The target was a bacterial Rrf2 family transcriptional regulator: MDVIRRNTDYAVRLMVHLAKHYGNGPASTRASATKEHVPYQLACKLMQKLNNAKLVTSCMGPKGGFVLATAPSKISLLDIVEVIQGPVNLNRCLMSEDICPQQTNCAVRGKLAILQKNINSGIAAITLDELSQKGPKNKLVRNTKRRKQ

The starting binder was a nanobody, numbered sequentially along its chain: QVQLQESGGGTVQPGGSLKLSCSAAPEIINRIRSYGWFRQAPGQEREFVAGIRWYGGDTYYADSVKGRFTISRDNAMNAVYLQMNSVKAEDTAVYYCAARRLSVYLDEEDGADYWGQGTQVTVSS

Modelled complex:
């Protein structure tokens, strides 16, 4: 079972594409979808969700498309995850206070809530600018053969 | 109505210290992902002061307060604080707590989903 669902993975790819274009004008949904291998109709739906959440802003006109609403360093992976798939929860008791019949004083819920917080903190620590870094700072490949194309 | 409540405002002498608090109403606590403090001096626009993302605890500050003010949180009380040290006359303002339902940095007014009523801070000799 994937914590990051397929549509969320696609949305992250689209957002990384926009981050690489940040400051260089809007990117069209068709170009972004083609580059990131996301089905076009799905990319349109995902961009609409991201726009409704104010993570991206639409631009009109023949050179239109989307831009990030703020700098890539200010957008977390958790923001994208929660916009597309909703809150990440380890079990039903963590989804709302009304679901678990033993919400108060439940030792299992207490321990899982601590774990949930740590997981969310880890996801939130990953920023979009980190996901969109171009060249790695450290090249660890001992033999950097290039392909002739 | 009021979903965030500030406290701790008052009068403080220049160079002194003051600690502001903000608490969220129970019905919105699980929706909040970031907090911010803003302030508005008489005749001026409301401006960003400090912010904190709930998960991870990353903090960020306006240049005018960096090194003097500290934003922090208390997970047990679901509260956020602004410790104001080395205060100056220009820190006199109404201080507002704000919160957002996304982890995106809350450094602009229009990013806030919830606002407090404000608490007055006066720096006077």
């Amino acid at each position: 079972m994937d914590v990051i669902r397929r549509n969320t993975d696609y949305a992250v790819r689209l957002m990384v594409h926009l981050a690489k274009h940040y400051g260089n004008g809007p990117a069209s949904t068709r170009a972004s979808a083609t580059k990131e291998h996301v089905p076009y109709q799905l990319a349109c739906k995902l961009m609409q969700k991201l726009n409704n959440a104010k993570l991206v802003t639409s631009c009109m006109g023949p050179k239109g498309g989307f831009v990030l609403a703020t700098a890539p360093s200010k957008i977390s992976l958790l923001d994208i995850v929660e916009v597309i798939q909703g809150p990440v929860n380890l079990n039903r008791c963590l989804m709302s206070e009304d679901i678990c019949p033993q919400q108060t004083n439940c030792a299992v819920r207490g321990k899982l809530a601590i774990l949930q917080k740590n997981i969310n903190s880890g996801i939130a620590a990953i920023t979009l600018d980190e996901l969109s870094q171009k060249g790695p700072k450290n090249k660890l490949v001992r033999n950097t053969k290039r392909r002739k194309q | 109505q009021v979903q965030l409540q500030e406290s701790g405002g008052g009068t403080v002498q220049p160079g002194g210290s003051l600690k502001l608090s903000c608490s969220a109403a129970p019905e919105i606590i699980n929706r909040i992902r970031s907090y911010g403090w803003f302030r508005q001096a008489p005749g001026q626009e409301r401006e960003f002061v400090a912010g904190i993302r709930w998960y991870g605890g990353d903090t960020y500050y306006a240049d005018s307060v960096k090194g003097r003010f500290t934003i922090s949180r208390d997970n047990a009380m679901n509260a956020v604080y602004l410790q104001m040290n080395s205060v100056k006359a220009e820190d006199t303002a109404v201080y507002y707590c704000a919160a957002r339902r996304l982890s995106v940095y809350l450094d602009e007014e229009d990013g806030a989903d919830y606002w407090g009523q404000g608490t007055q801070v006066t720096v006077s000799s």

All structures and outcomes described here were computed, not measured.

## Design 1: S103->L

Carrying S103->L in CDR3, the binder formed a stronger predicted interaction than the starting design. Serine had offered only a backbone hydrogen bond to the target's D79. Leucine kept that bond and settled against the target's S76, L78 and A124, probably burying more nonpolar surface. This design became the parent.

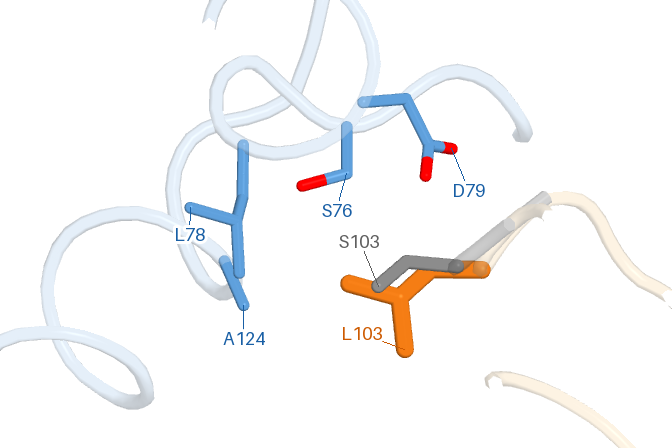
S103->L beside target S76, L78, D79 and A124, with the old side chain gray, the new one orange and target residues blue. These views use one predicted model apiece and draw its polar contacts as dashes; only those that persist from model to model count as bonds in the text.

## Design 2: L103->I

L103->I probably made a far worse binder, and no reliable complex could be modelled. Isoleucine is as hydrophobic as leucine but branches next to the backbone, which may have disturbed the fit around the target's L78 and D79.

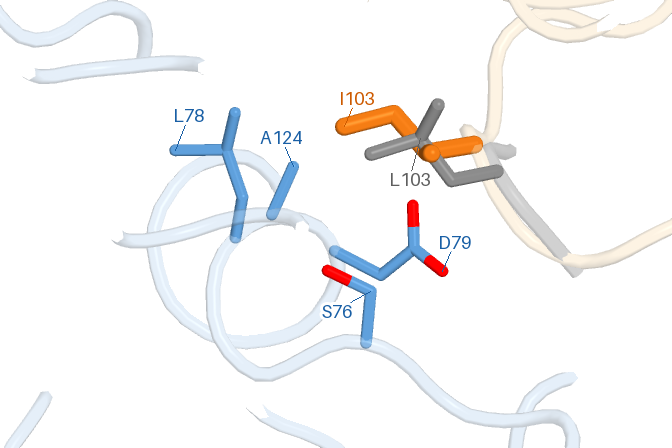
L103->I near target S76, L78, D79 and A124.

## Design 3: L102->R

With L102->R in CDR3, the binder was expected to attach far less firmly. Leucine had rested against the target's L55 and D79, whereas the arginine design found no dependable placement. Despite the nearby acid, this site appeared to need nonpolar contact more than a positive charge.

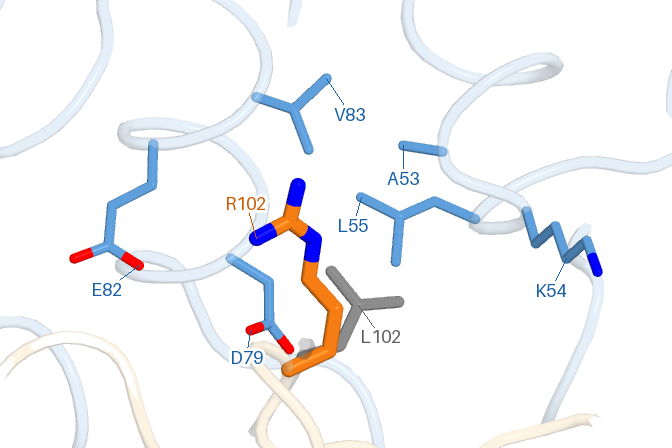
L102->R near target A53, K54, L55, D79, E82 and V83.

## Design 4: L103->P

In the predictions, the L103->P variant seemed to bind far more weakly than the parent, with no credible docking. Proline lacks both leucine's reach and an amide hydrogen, and its ring may have distorted the backbone that bonded to the target's D79.

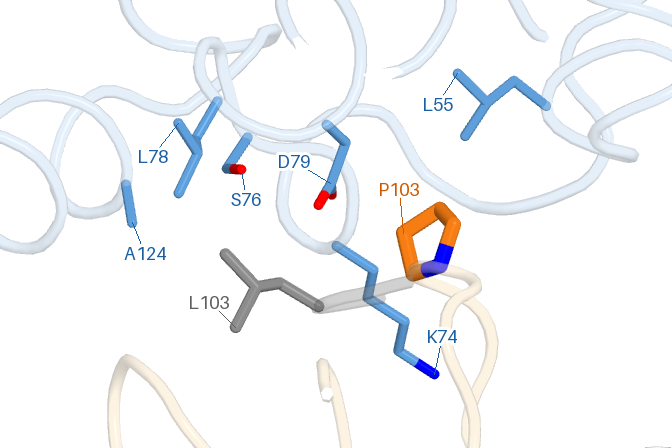
L103->P near target L55, K74, S76, L78, D79 and A124.

## Design 5: Y55->F

For Y55->F in CDR2, predicted binding was about the same. Tyrosine had contacted the target's L78, N120 and S121, hydrogen-bonding to N120. Phenylalanine, lacking the hydroxyl, lay against S121, A124 and A125 instead as the binder shifted. New contacts may have offset those lost, and the parent retained tyrosine.

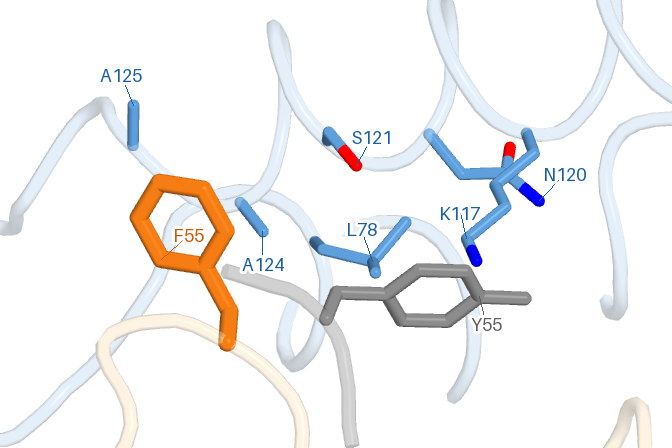
Y55->F near target L78, K117, N120, S121, A124 and A125.

## Design 6: V104->I

Carrying V104->I in CDR3, the binder made a stronger modelled interaction than the parent. Valine had touched the target's T70 and K74 and formed a backbone hydrogen bond to D79, while isoleucine kept only T70. The contacts did not explain the gain, although the larger side chain may have filled the space better. This design became the parent.

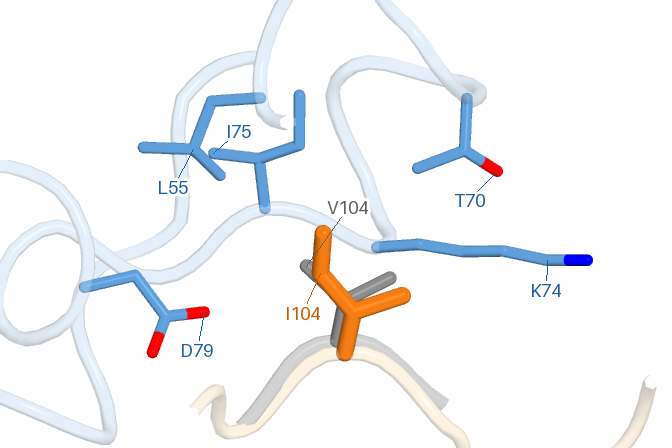
V104->I near target L55, T70, K74, I75 and D79.

## Design 7: I104->D

I104->D was predicted to give a far worse binder, whose position on the target was uncertain. Aspartate replaced the hydrophobic contact with the target's T70 by a charge that is costly to bury and may have been repelled by D79.

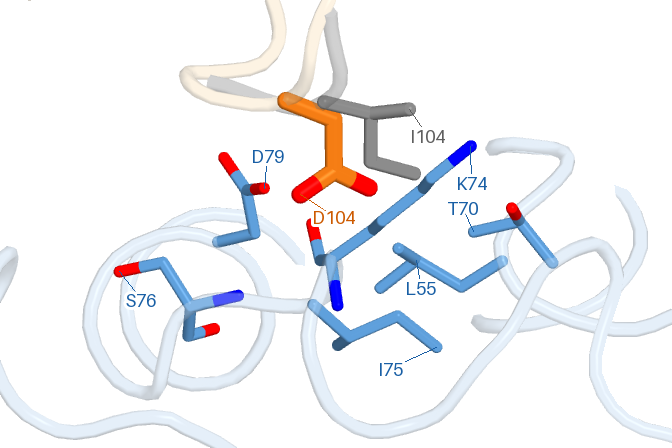
I104->D laid onto the parent's pose, near target L55, T70, K74, I75, S76 and D79.

## Design 8: L103->K

With L103->K, the expected attachment was far less firm, and no convincing complex emerged. Leucine had fitted against the target's S76, L78, D79 and A124. Any attraction between lysine and D79 apparently could not repay the cost of placing a charge beside L78 and A124.

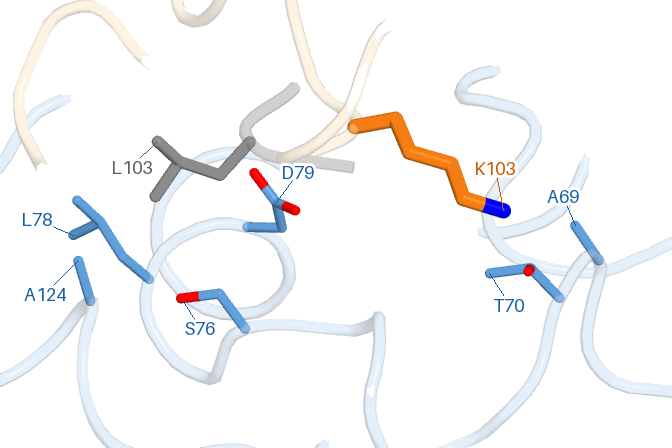
L103->K laid onto the parent's pose, near target A69, T70, S76, L78, D79 and A124.

## Design 9: I104->P

The I104->P variant appeared, by computation, to bind far more weakly than the parent and could not be placed reliably. Isoleucine had reached the target's T70. Proline, though also nonpolar, is shorter and restricts the backbone, so it may have bent this stretch of CDR3 out of register.

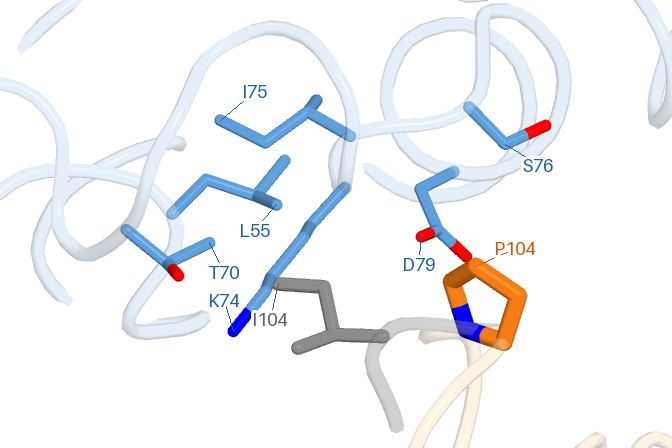
I104->P laid onto the parent's pose, near target L55, T70, K74, I75, S76 and D79.

## Design 10: L102->K

For L102->K, predicted binding was far worse, with no trustworthy arrangement to replace leucine's contacts with the target's L55 and D79. Lysine thus behaved like arginine, supporting the inference that a long cationic side chain did not suit this partly hydrophobic surface.

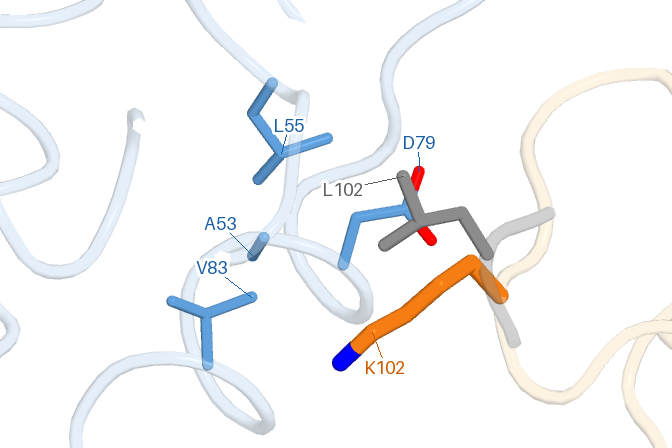
L102->K near target A53, L55, D79 and V83.

## Design 11: I104->A

Carrying I104->A, the binder formed a weaker computed interaction than the parent. Alanine lost the contact with the target's T70 but regained the backbone hydrogen bond to D79, and the binder's D107 formed a salt bridge with the target's K74. These polar gains apparently counted for less than nonpolar bulk at position 104.

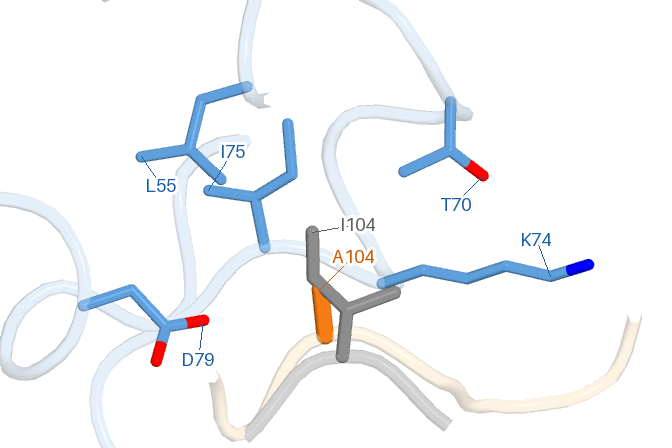
I104->A near target L55, T70, K74, I75 and D79.

## Design 12: L103->Y

L103->Y was probably a neutral change in predicted binding. Tyrosine preserved the contacts with the target's S76 and A124 and the backbone bond to D79, but no longer nestled against L78 and D79. The ring was accommodated without evident benefit, and leucine stayed.

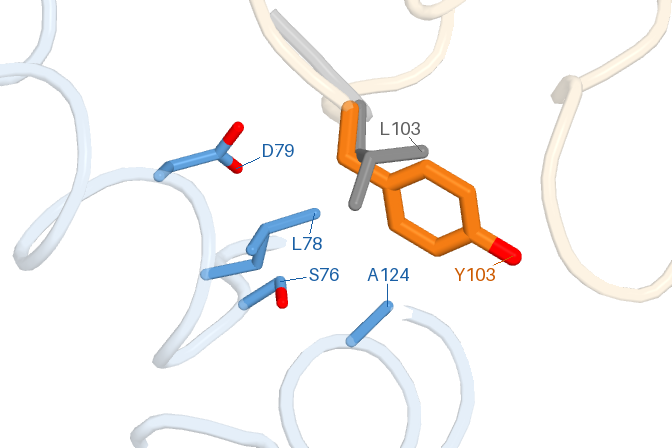
L103->Y near target S76, L78, D79 and A124.

## Design 13: G56->D

With G56->D in CDR2, the binder was expected to hold the target far less firmly, and its placement became unreliable. Glycine had only grazed the target's S121, so lost contacts explained little. A carboxylate may have been unwelcome facing this uncharged patch of helix.

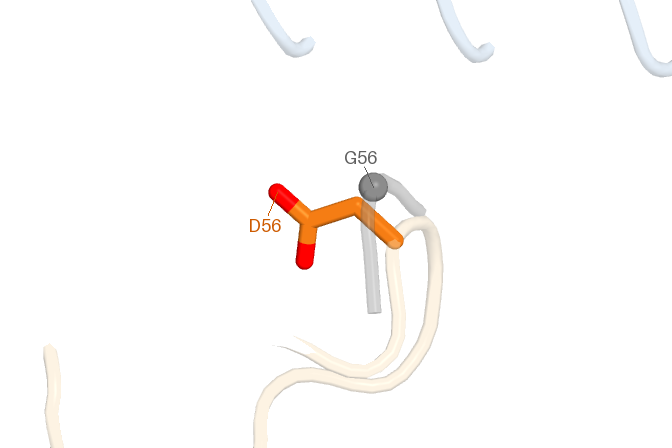
G56->D, with no target residue close enough to be drawn.

## Design 14: D110->Q

The D110->Q variant, altered in CDR3, seemed in the model to bind about as strongly as the parent. Aspartate had just brushed the target's K54, and glutamine made a backbone hydrogen bond to it. The charge at this apparently peripheral position mattered little, and the substitution was not kept.

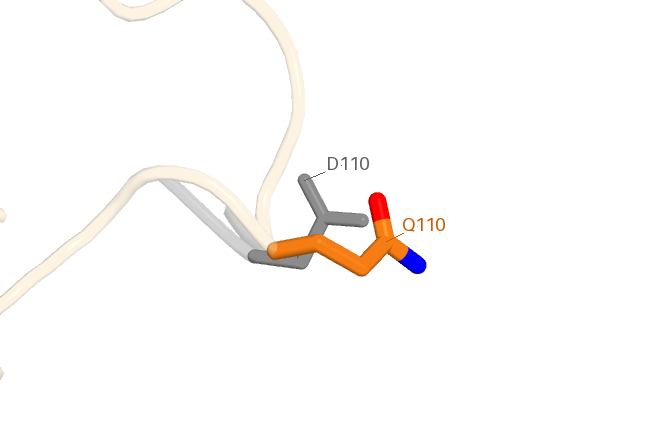
D110->Q, with no target residue close enough to be drawn.

## Design 15: G56->L

For G56->L, predicted binding was better. Where glycine had scarcely met the target's S121, leucine extended to A124 and A125. Alanines leave a shallow nonpolar surface on a helix, which leucine could plausibly cover and aspartate could not favorably bury. This design became the parent.

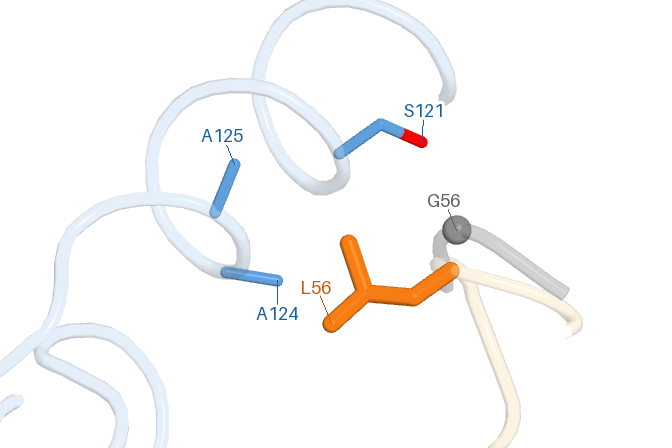
G56->L near target S121, A124 and A125.

## Design 16: L103->F

Carrying L103->F, the binder made a weaker predicted interaction than the parent. Phenylalanine retained the target's S76 and A124 and the backbone bond to D79, but gave up leucine's close fit against L78 and D79. The flat ring probably matched this surface less well, despite added contacts from the binder's Y55 and L56.

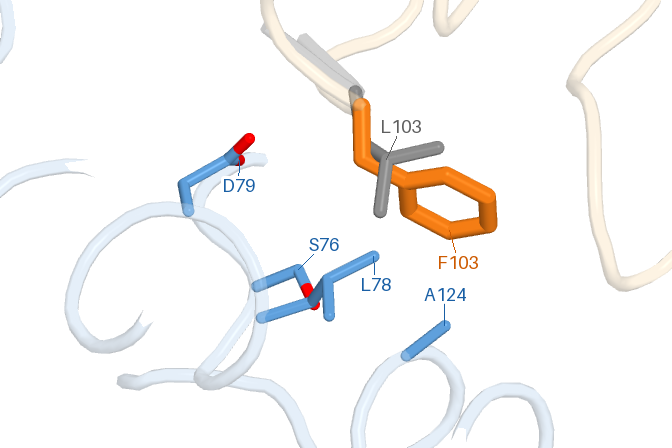
L103->F near target S76, L78, D79 and A124.

## Design 17: L103->Y

L103->Y, now alongside L56, gave what was probably a worse binder in the model. Tyrosine made the same contacts as in design 12, but the binder's L56 slipped from the target's A124 toward S121, while Y55 gained contact with A124. Positions 56 and 103 both bordered A124, so a ring tolerated with glycine at 56 may have hindered leucine there.

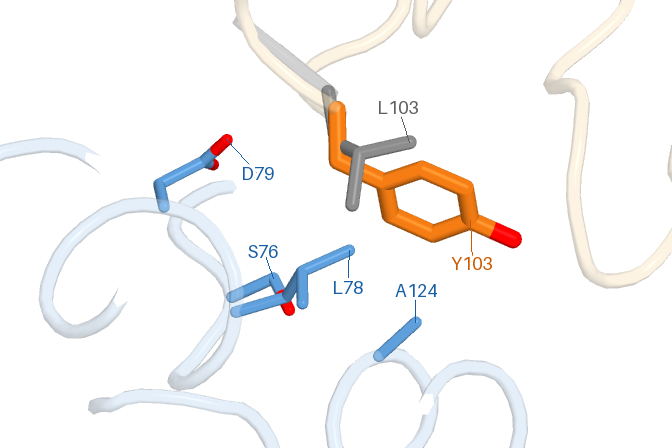
L103->Y near target S76, L78, D79 and A124.

## What the target favored

The best design overall was design 15, combining S103->L, V104->I and G56->L. Its predicted binding was far better than that of the starting design, although the modelled interface was only moderately certain.

Its sequence was: QVQLQESGGGTVQPGGSLKLSCSAAPEIINRIRSYGWFRQAPGQEREFVAGIRWYLGDTYYADSVKGRFTISRDNAMNAVYLQMNSVKAEDTAVYYCAARRLLIYLDEEDGADYWGQGTQVTVSS

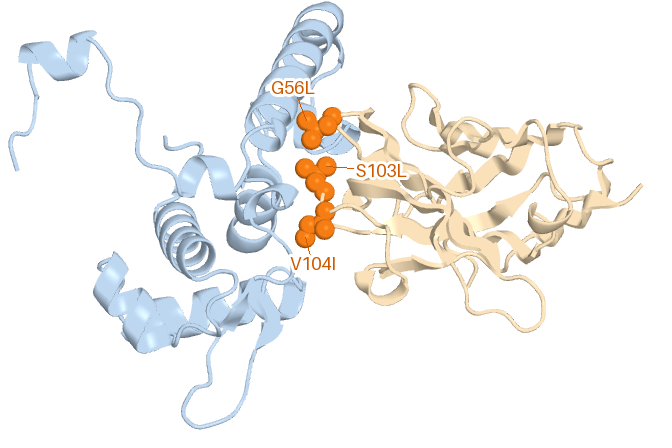
The whole final complex, with the target pale blue, the binder pale orange and side chains that differ from the start as orange spheres.

The predictions favored an aliphatic run in CDR3: L102 against the target's L55 and D79, L103 against S76, L78, D79 and A124 with a backbone hydrogen bond to D79, and I104 against T70. In CDR2 they favored leucine at 56, covering the target's A124 and A125, and accepted either tyrosine or phenylalanine at 55. The binder's R33 in CDR1 supplied a salt bridge to the target's E82, but was never varied.

The predictions disfavored positive charge at binder positions 102 and 103, negative charge at 56 and 104, proline at 103 or 104, and trimming 104 to alanine. Shape mattered as well as hydrophobicity, for isoleucine was favored at 104 yet strongly disfavored at 103, where aromatic rings were at best neutral.